Target, an MbcA/ParS/Xre family antitoxin from Pseudomonas: MYEENLPGYTKCYTAHKQRLIGEGQILDCAELERTARVWALAELLFADTNRAARWLAKPQRQLGGKSPLQQLATLNGARQVEHLLLQGFEGFVF

Starting binder, a nanobody numbered sequentially along its chain: QVQLVESGGSLVQPGGSLRLSCAASGRTFSINLMGWFRQAPGKEREFVAAITRVRGSTNYADSAKGRFTLSRDNTKNTVYLQMNSLKPDDTAVYYCAAARARPGGSRGATPDYWGQGTQVTVSS

Computed backbone of the complex, before any changes:
Amino acid sequence: MYEENLPGYTKCYTAHKQRLIGEGQILDCAELERTARVWALAELLFADTNRAARWLAKPQRQLGGKSPLQQLATLNGARQVEHLLLQGFEGFVF
Amino acid sequence: QVQLVESGGSLVQPGGSLRLSCAASGRTFSINLMGWFRQAPGKEREFVAAITRVRGSTNYADSAKGRFTLSRDNTKNTVYLQMNSLKPDDTAVYYCAAARARPGGSRGATPDYWGQGTQVTVSS
């Protein structure tokens, strides 16, 4: 879905989707897929799994003090997280 | 945790060309944006050009468009600024700059890392 504009996305998405399936904690298919998308975007943006995980778990002012992971339970919350990550790939504005 | 080292600055005649290099070392995987600023004597530091890590998208200041080309060597964590048709007005110290990943974008942010600068002088 994002691969055309974000090289490497599909590989990251597939790996995280497989991991989440193996963990068995997310039963809803749509929630699992959006969670895998957000993990893939975060890992691609940070280029470091640990940094991506920390950002995803940490309360964010831009999300009203909730962590990105907390936001993934709903479609609207996940869209907010995706928006923040996608903005990180934009051309620079200093 | 990231060091930026510029090279390639020199004295050149008007109309000439020059290629600046900036090599990053340290935790280079953390860098999502690299680029160049310049500062002429008595003036504020100004943006010249930048390139993004993932998309490879470039942006240029109006003063640089059509004359300068920014490129990146992914294997060496190095960016290059090819400067053609140089004018005396391009005389400045050129600084390499880099920024880390920022969810929400880099709007209004200053670069996280700066090089020491390399002098470019365009004069007869």
């Amino acid at each position: 879905m994002y691969e055309e504009n974000l090289p490497g996305y599909t590989k990251c998405y597939t790996a995280h989707k497989q991991r989440l399936i193996g963990e068995g904690q997310i039963l809803d298919c749509a929630e699992l897929e959006r969670t895998a998308r957000v993990w893939a975007l975060a890992e691609l943006l940070f280029a470091d799994t640990n940094r991506a995980a920390r950002w995803l778990a940490k309360p964010q002012r831009q999300l009203g003090g909730k962590s990105p992971l907390q936001q993934l339970a709903t479609l609207n919350g996940a869209r907010q997280v995706e928006h923040l990550l996608l903005q990180g790939f934009e051309g620079f504005v200093f | 945790q990231v060091q930026l080292v510029e090279s390639g600055g020199s004295l050149v005649q008007p109309g000439g060309s020059l290629r600046l290099s900036c090599a990053a070392s340290g935790r280079t995987f953390s860098i999502n944006l690299m680029g160049w600023f310049r500062q002429a004597p008595g003036k504020e530091r100004e943006f010249v050009a930048a390139i993004t890590r993932v998309r490879g998208s470039t942006n240029y200041a109006d003063s640089a468009k059509g004359r300068f080309t920014l490129s990146r060597d992914n294997t060496k964590n190095t960016v290059y600024l090819q400067m053609n048709s140089l004018k005396p007005d391009d005389t400045a110290v050129y600084y390499c700059a880099a920024a880390r990943a920022r969810p929400g974008g880099s709007r209004g942010a200053t670069p996280d890392y700066w090089g020491q600068g390399t002098q470019v002088t365009v004069s007869s």

The site was largely hydrophobic. The target offered a helical patch around Leu45, Phe46, Trp55 and Leu85, a loop bearing Leu6, and a tail ending in Phe92, Val93 and Phe94. The starting nanobody met the patch chiefly with CDR3, Leu6 with CDR2, and the tail with CDR1, CDR3 and its framework. Every structure and every effect on binding described here came from computation rather than experiment.

Each mutant of the binder was built on the running best and compared with it. The first carried Leu33Val in CDR1, and recognition of the target was predicted to improve. Leucine had touched the target's Phe92 and Phe94, whereas valine lay against Gly91 and Phe92. The binder's Phe37 and Pro111 also met Phe92, the latter leaving Phe94. The shorter side chain may have let that ring settle among several partners. This mutant became the running best.

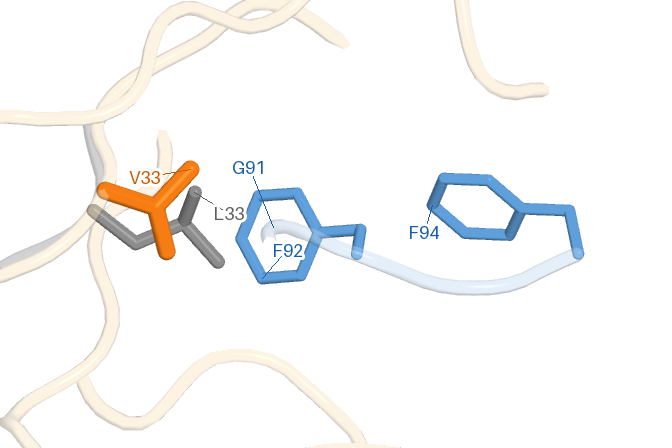
Leu33Val beside the target's Gly91, Phe92 and Phe94, with the old side chain gray, the new one orange and target residues blue. In every panel, a dashed line is a polar contact in that particular model; the discussion ignores those that don't recur across predictions.

When Ala99Met and Gly108Met were introduced in CDR3, the modelled complex was weaker. Residue 99 touched the target's Phe92 either way. Gly108 had only grazed the target's Val93, while methionine made a backbone hydrogen bond to it and reached Phe94. The binder's Arg55 also gained a salt bridge to the target's Glu90. These added contacts did not explain the decline, and the pair was dropped.

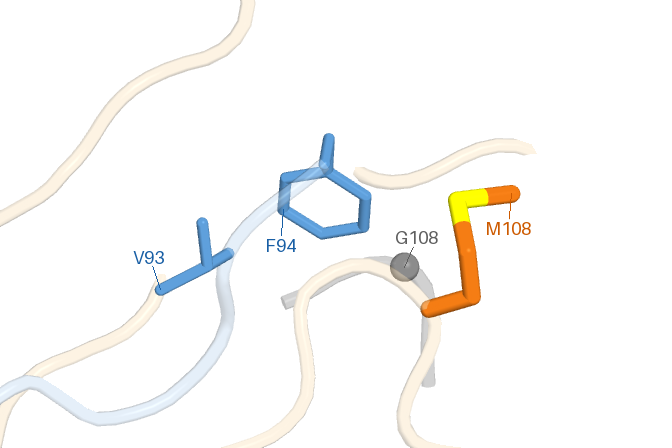
Gly108Met with the target's Val93 and Phe94.

What happened to predicted binding with Gly105Ser and Gly108Ser was that it fell sharply. These CDR3 glycines had skimmed the target, Gly105 at Gln87 and Gly88, and Gly108 at Val93. The mutant could not be placed reliably, so there were no new contacts to read, and neither serine could be singled out.

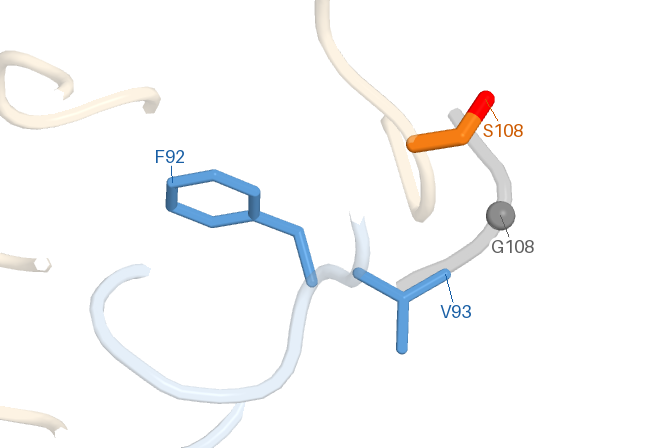
Gly108Ser near the target's Phe92 and Val93.

With Arg55Ala made in CDR2, recognition was expected to deteriorate greatly. Arginine had rested against the target's Leu6, and with alanine no dependable binding arrangement emerged. Arginine has a long hydrocarbon stem as well as a charge, and a methyl group presumably could replace neither.

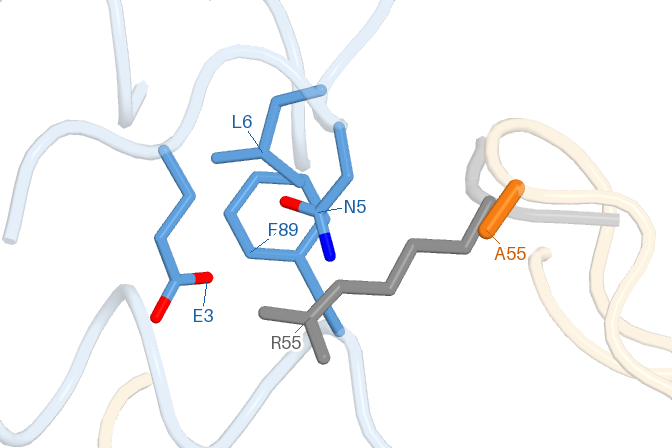
Arg55Ala, laid onto the earlier design's pose, with the target's Glu3, Asn5, Leu6 and Phe89.

When Gly105Ser was introduced alone, the computed complex was much weaker. Serine only brushed the target's Gln87, Gly91 and Phe92, but the whole nanobody moved. Its Val33 and Ala50 reached the target's Phe94 and its Thr52 hydrogen-bonded to Glu90, while its Phe37 left Phe92 and its Phe29 left Asp48. Glycine permits backbone angles that other residues resist, so it may have been shaping the loop.

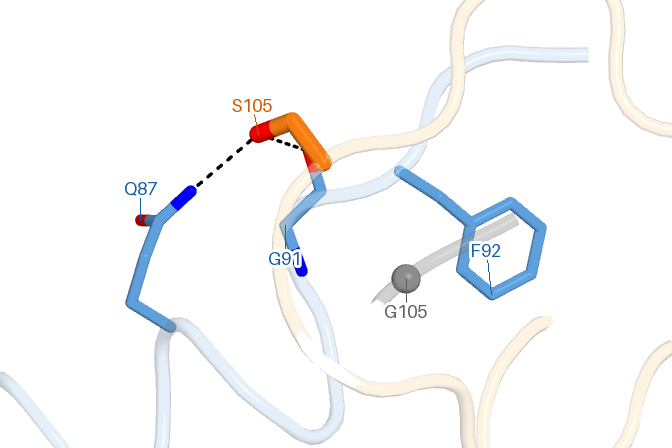
Gly105Ser with the target's Gln87, Gly91 and Phe92, the old binder laid onto the new pose.

Under Arg53Lys and Val54Glu in CDR2, predicted binding went far down, and no credible complex was obtained. Arg53 had hydrogen-bonded to the target's backbone at Leu44 and Leu45, and Val54 had nestled among the target's Leu6, Leu44 and Phe89. A carboxylate is costly to bury in such nonpolar surroundings, though either edit could have contributed.

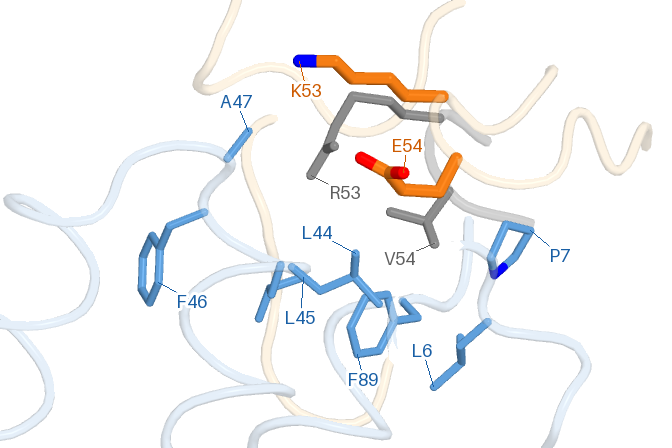
Val54Glu and Arg53Lys, laid onto the earlier design's pose, with the target's Leu6, Leu44, Leu45 and Phe89.

If Val54Tyr and the CDR3 edit Ala101Val were made, recognition was predicted to suffer badly. Tyrosine kept the target's Leu6 and Phe89 and hydrogen-bonded to the Pro7 backbone, but lost Leu44. Val101 touched the target's Leu45 and Phe46 as alanine had. Elsewhere, the binder's Arg53 lost its bond to Leu44, and its Phe37 and Ala50 left Phe92, although Arg55 paired with Glu90. Added bulk at either position may have unseated these neighbours.

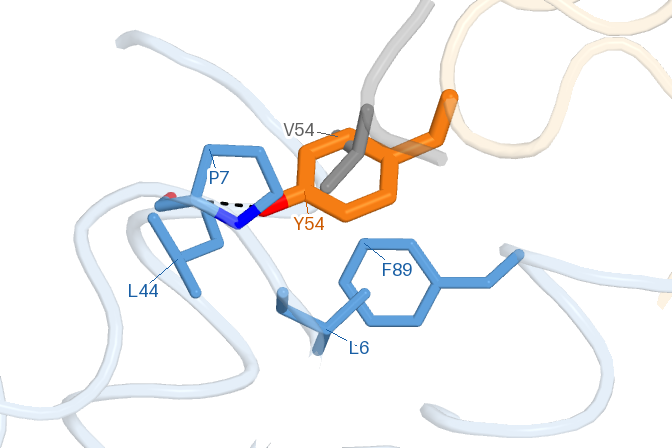
Val54Tyr with the target's Leu6, Pro7, Leu44 and Phe89.

When Thr52Asn in CDR2 was combined with Gly105Gln, the modelled complex was far weaker. Asparagine turned a glancing contact into a hydrogen bond with the target's Phe89 backbone, and glutamine, like glycine, hardly met Gln87 and Gly88. The binder's Val54 and Arg55 both lost the target's Leu6. The new bond apparently did not repay the lost nonpolar contact and the replaced glycine.

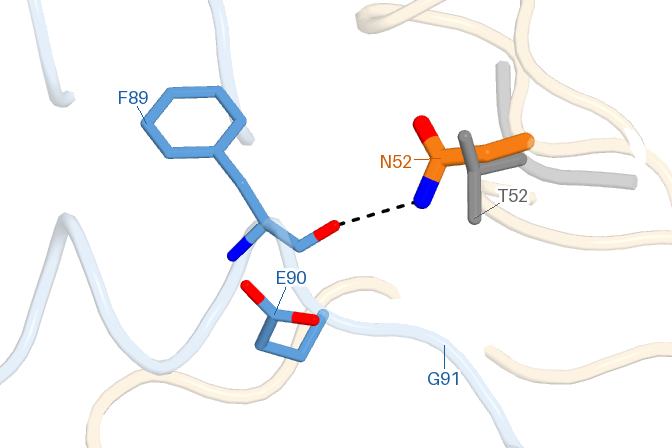
Thr52Asn with the target's Phe89, Glu90 and Gly91.

What Gly108Met did alone to computed binding was to lower it steeply, further than it had with Ala99Met. Methionine now lay against the target's Val93 and made its backbone bond to Phe92. The binder's Phe47 and Asn59 picked up Val93 and Arg55 paired with Glu90, but Val33 and Phe37 lost Phe92, and Phe47 lost Phe94. The long side chain seemed to push the target's tail out of register.

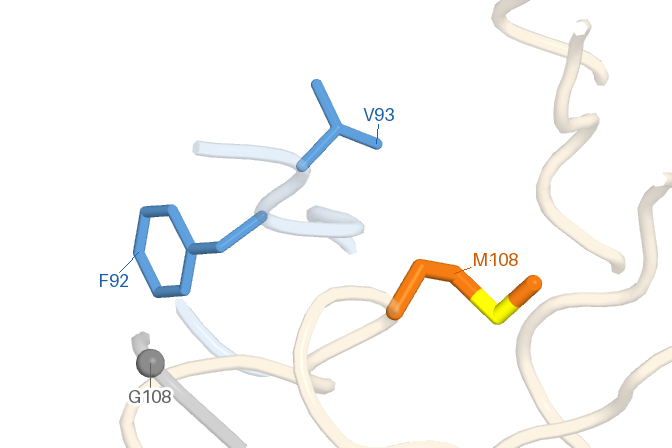
Gly108Met with the target's Phe92 and Val93, the old binder laid onto the new pose.

With Gly105Tyr made, recognition was expected to deteriorate. The ring found no real partner, merely grazing the target's Gln87 and no longer reaching Gly88. Since tyrosine cost less than the much smaller serine, crowding was a poor explanation, and a backbone preference for glycine fitted better.

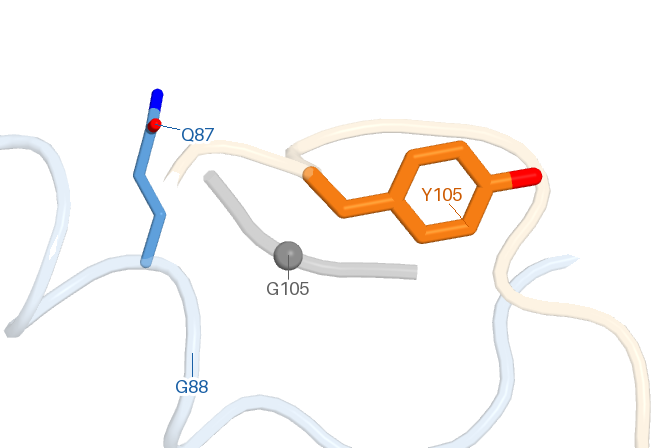
Gly105Tyr with the target's Gln87 and Gly88.

When Phe29Leu in CDR1 and Gly108Ala were introduced, the predicted complex was tighter. Phe29 had leaned on the target's Asp48 and Arg51, whereas leucine only skimmed Phe46 and Ala47. Ala108 touched the target's Phe92 and Phe94 and made a backbone hydrogen bond with Val93, and the binder's Arg55 formed the salt bridge to Glu90. A methyl group plausibly fitted where methionine had not, but neither edit was tested alone. Both were carried into the new running best.

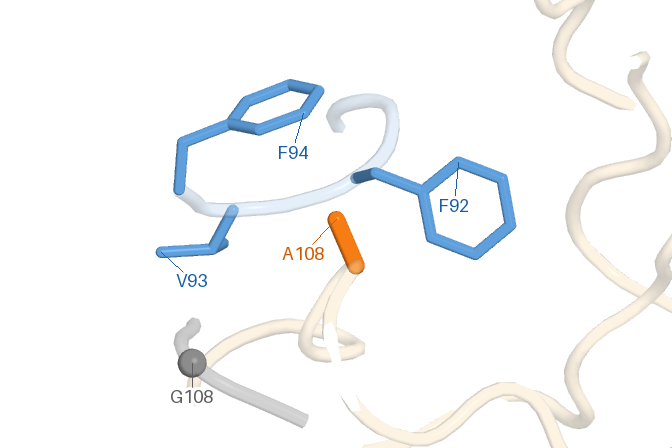
Gly108Ala with the target's Phe92, Val93 and Phe94, the old binder laid onto the new pose.

What followed from Gly104Ile in CDR3 was a large drop in predicted binding, with no trustworthy placement of the nanobody. Glycine had made a backbone-to-backbone hydrogen bond with the target's Leu84. Such a close approach to a helix probably left no room for a branched side chain.

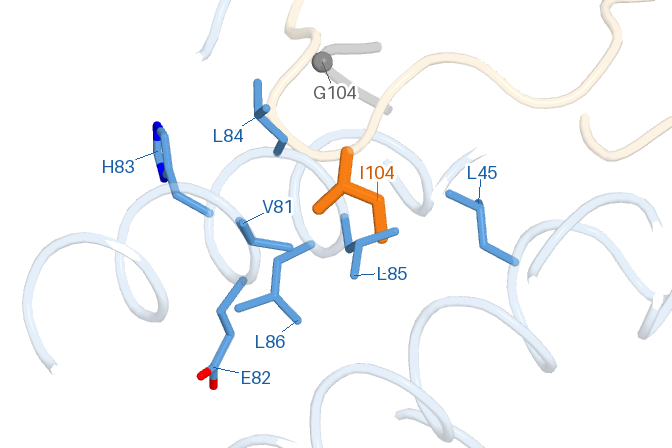
Gly104Ile, laid onto the earlier design's pose, with the target's Leu45 and the stretch from Val81 to Leu86.

If Arg53Lys was made by itself, modelled recognition worsened. The hydrogen bonds to the target's Leu44 and Leu45 backbone disappeared, and lysine just brushed Ala47. Since the charge was preserved, the likely loss was arginine's broad guanidinium group, which can donate to neighbouring carbonyls at once.

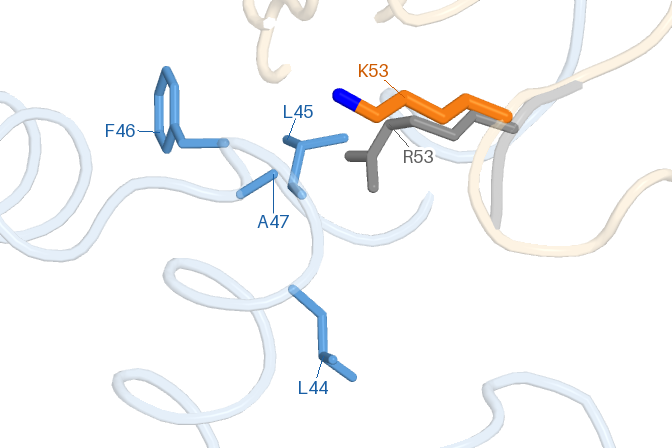
Arg53Lys with the target's Leu44, Leu45, Phe46 and Ala47.

When Ser106Ile was introduced in CDR3, the computed complex was considerably weaker. Serine's backbone had hydrogen-bonded to that of the target's Val93. Isoleucine scarcely reached that residue, and the binder's Ala108 lost Phe92 as well. A side chain can alter how its own backbone lies, and this branched one may have drawn the loop away from the tail.

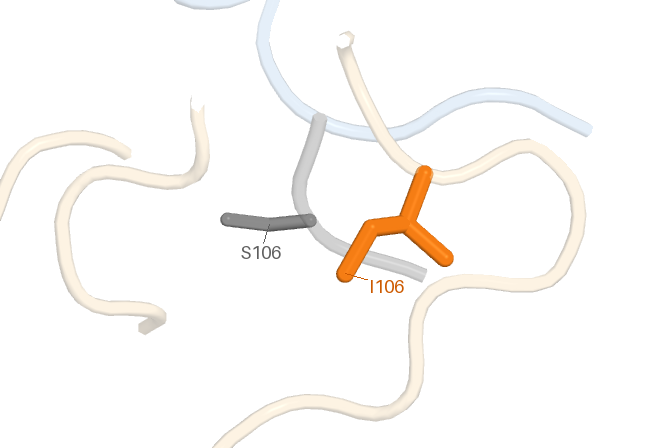
Ser106Ile, the old binder laid onto the new pose, with no target residue near enough to be drawn.

What happened to expected binding with Leu29Pro and Val54Phe was that it went down heavily. Residue 29 stayed marginal, grazing the target's Ala47. Phe54 touched the target's Leu6 and Phe89 just as valine had, but the binder's Arg55 lost Leu6. The ring may have displaced its neighbour, or proline may have distorted CDR1.

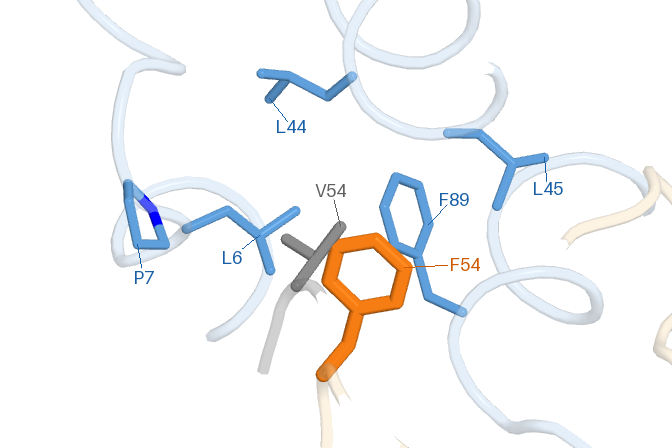
Val54Phe with the target's Leu6, Pro7, Leu44, Leu45 and Phe89.

With Val54Ile and the CDR3 edit Pro103Phe made, recognition was predicted to deteriorate markedly. Pro103 had sat among the target's Leu45, Phe46, Trp55, Leu84 and Leu85. Phenylalanine gave up Leu45 and Leu84 for Gly88 and Phe89, and the nanobody reoriented. Ile54 left the target's Phe89 and spread to Tyr2, Asn5, Leu86 and Glu90, while the binder's Phe37 and Phe47 lost Phe92. The larger residues apparently found new partners at the expense of the earlier fit.

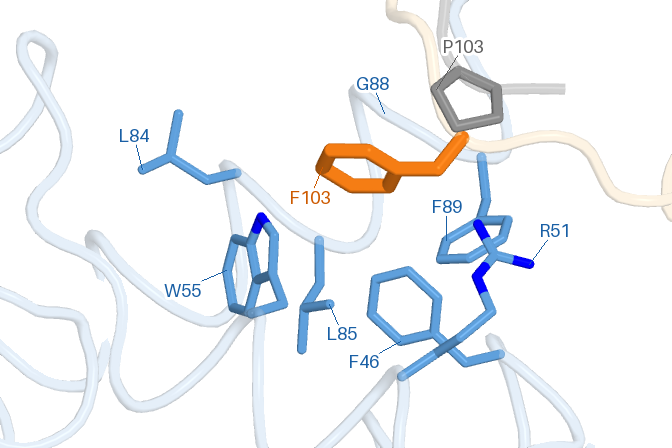
Pro103Phe with the target's Phe46, Trp55, Leu85 and Phe89, the old binder laid onto the new pose.

When Gly105Asp and Arg107Trp were introduced in CDR3, the modelled complex was much weaker. Both positions had been peripheral. Aspartate now hydrogen-bonded to the target's Gln62, and tryptophan covered Gly91, Phe92 and Val93. However, the binder's Phe37 and Ala108 lost Phe92, and its Ser106 lost the backbone bond to Val93. Tryptophan may have competed for the tail, though replacing Gly105 had already proved costly on its own.

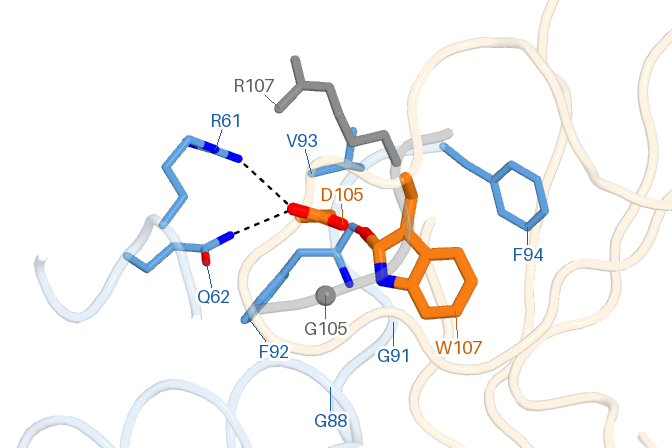
Arg107Trp and Gly105Asp with the target's Gln62, Gly91, Phe92 and Val93.

What Pro103Val did to predicted binding was to reduce it drastically, leaving no convincing complex. Valine is nonpolar and close to proline in size, so those properties seemed insufficient for the target's helical pocket. Proline's ring probably both matched the pocket and fixed the bend of CDR3.

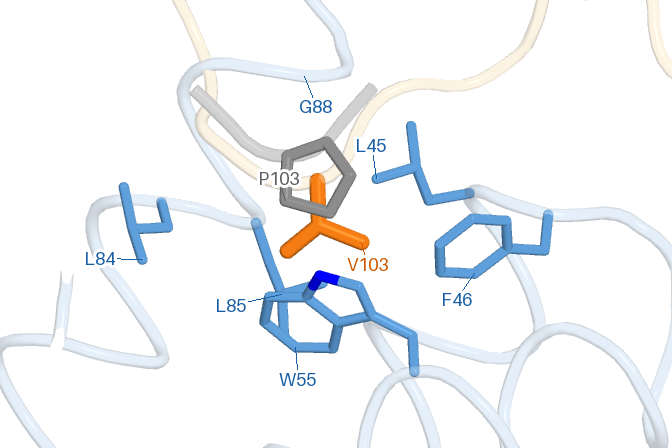
Pro103Val, laid onto the earlier design's pose, with the target's Leu45, Phe46, Trp55, Leu84 and Leu85.

If Arg55Lys and Asn59Asp were made in CDR2, computed recognition deteriorated severely. Lysine retained the target's Leu6 but not the salt bridge to Glu90. Residue 59 only grazed the target's Phe94 in either form, and the binder's Phe47 lost Phe92. The missing bridge was a plausible cause, although a new negative charge near the target's last residue could not be excluded.

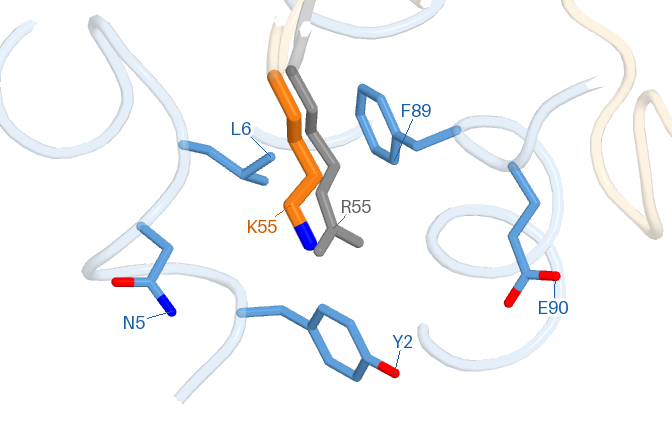
Arg55Lys with the target's Asn5, Leu6, Phe89 and Glu90.

The overall best carried Phe29Leu, Leu33Val and Gly108Ala, and was predicted to bind far better than the starting nanobody, with a confidently modelled interface.

Final sequence: QVQLVESGGSLVQPGGSLRLSCAASGRTLSINVMGWFRQAPGKEREFVAAITRVRGSTNYADSAKGRFTLSRDNTKNTVYLQMNSLKPDDTAVYYCAAARARPGGSRAATPDYWGQGTQVTVSS

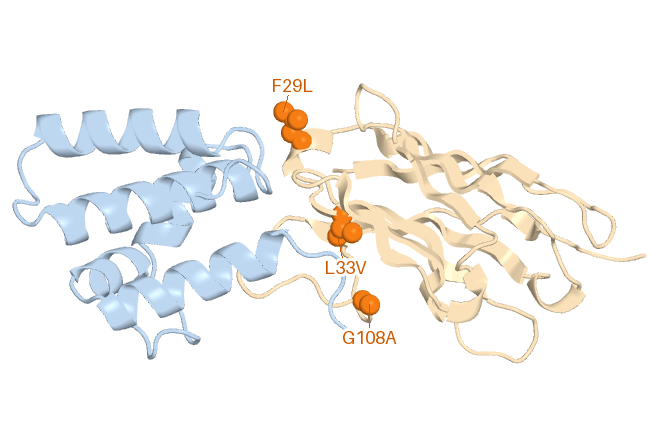
The whole final complex, with the target pale blue, the binder pale orange and side chains that differ from the start as orange spheres.

Taken together, the predictions favored a compact CDR3 against the target's helices, with Pro103 in the pocket around Phe46 and Trp55, Ala101 beside it, Gly104 bonding to the Leu84 backbone, and glycine at 105. In CDR2 they favored arginine at 53 for the target's Leu44 and Leu45 backbone, and arginine at 55 for Leu6 and Glu90. Valine remained the choice at 54, against the target's Leu6 and Phe89, though its replacements were only tried in pairs.

At the target's tail, the favored arrangement enclosed Phe92 with the binder's small Val33, Ala50, Ala108 and Pro111 and its aromatic Phe37 and Phe47, while Ser106 and Ala108 held the Val93 backbone. The predictions argued against bulk at 104, 106 or 108, against replacing Pro103 or Gly105, and against treating lysine as arginine's equal. New contacts, even the salt bridge to Glu90, did not rescue predicted binding in mutants that loosened the hold on the target's Phe92.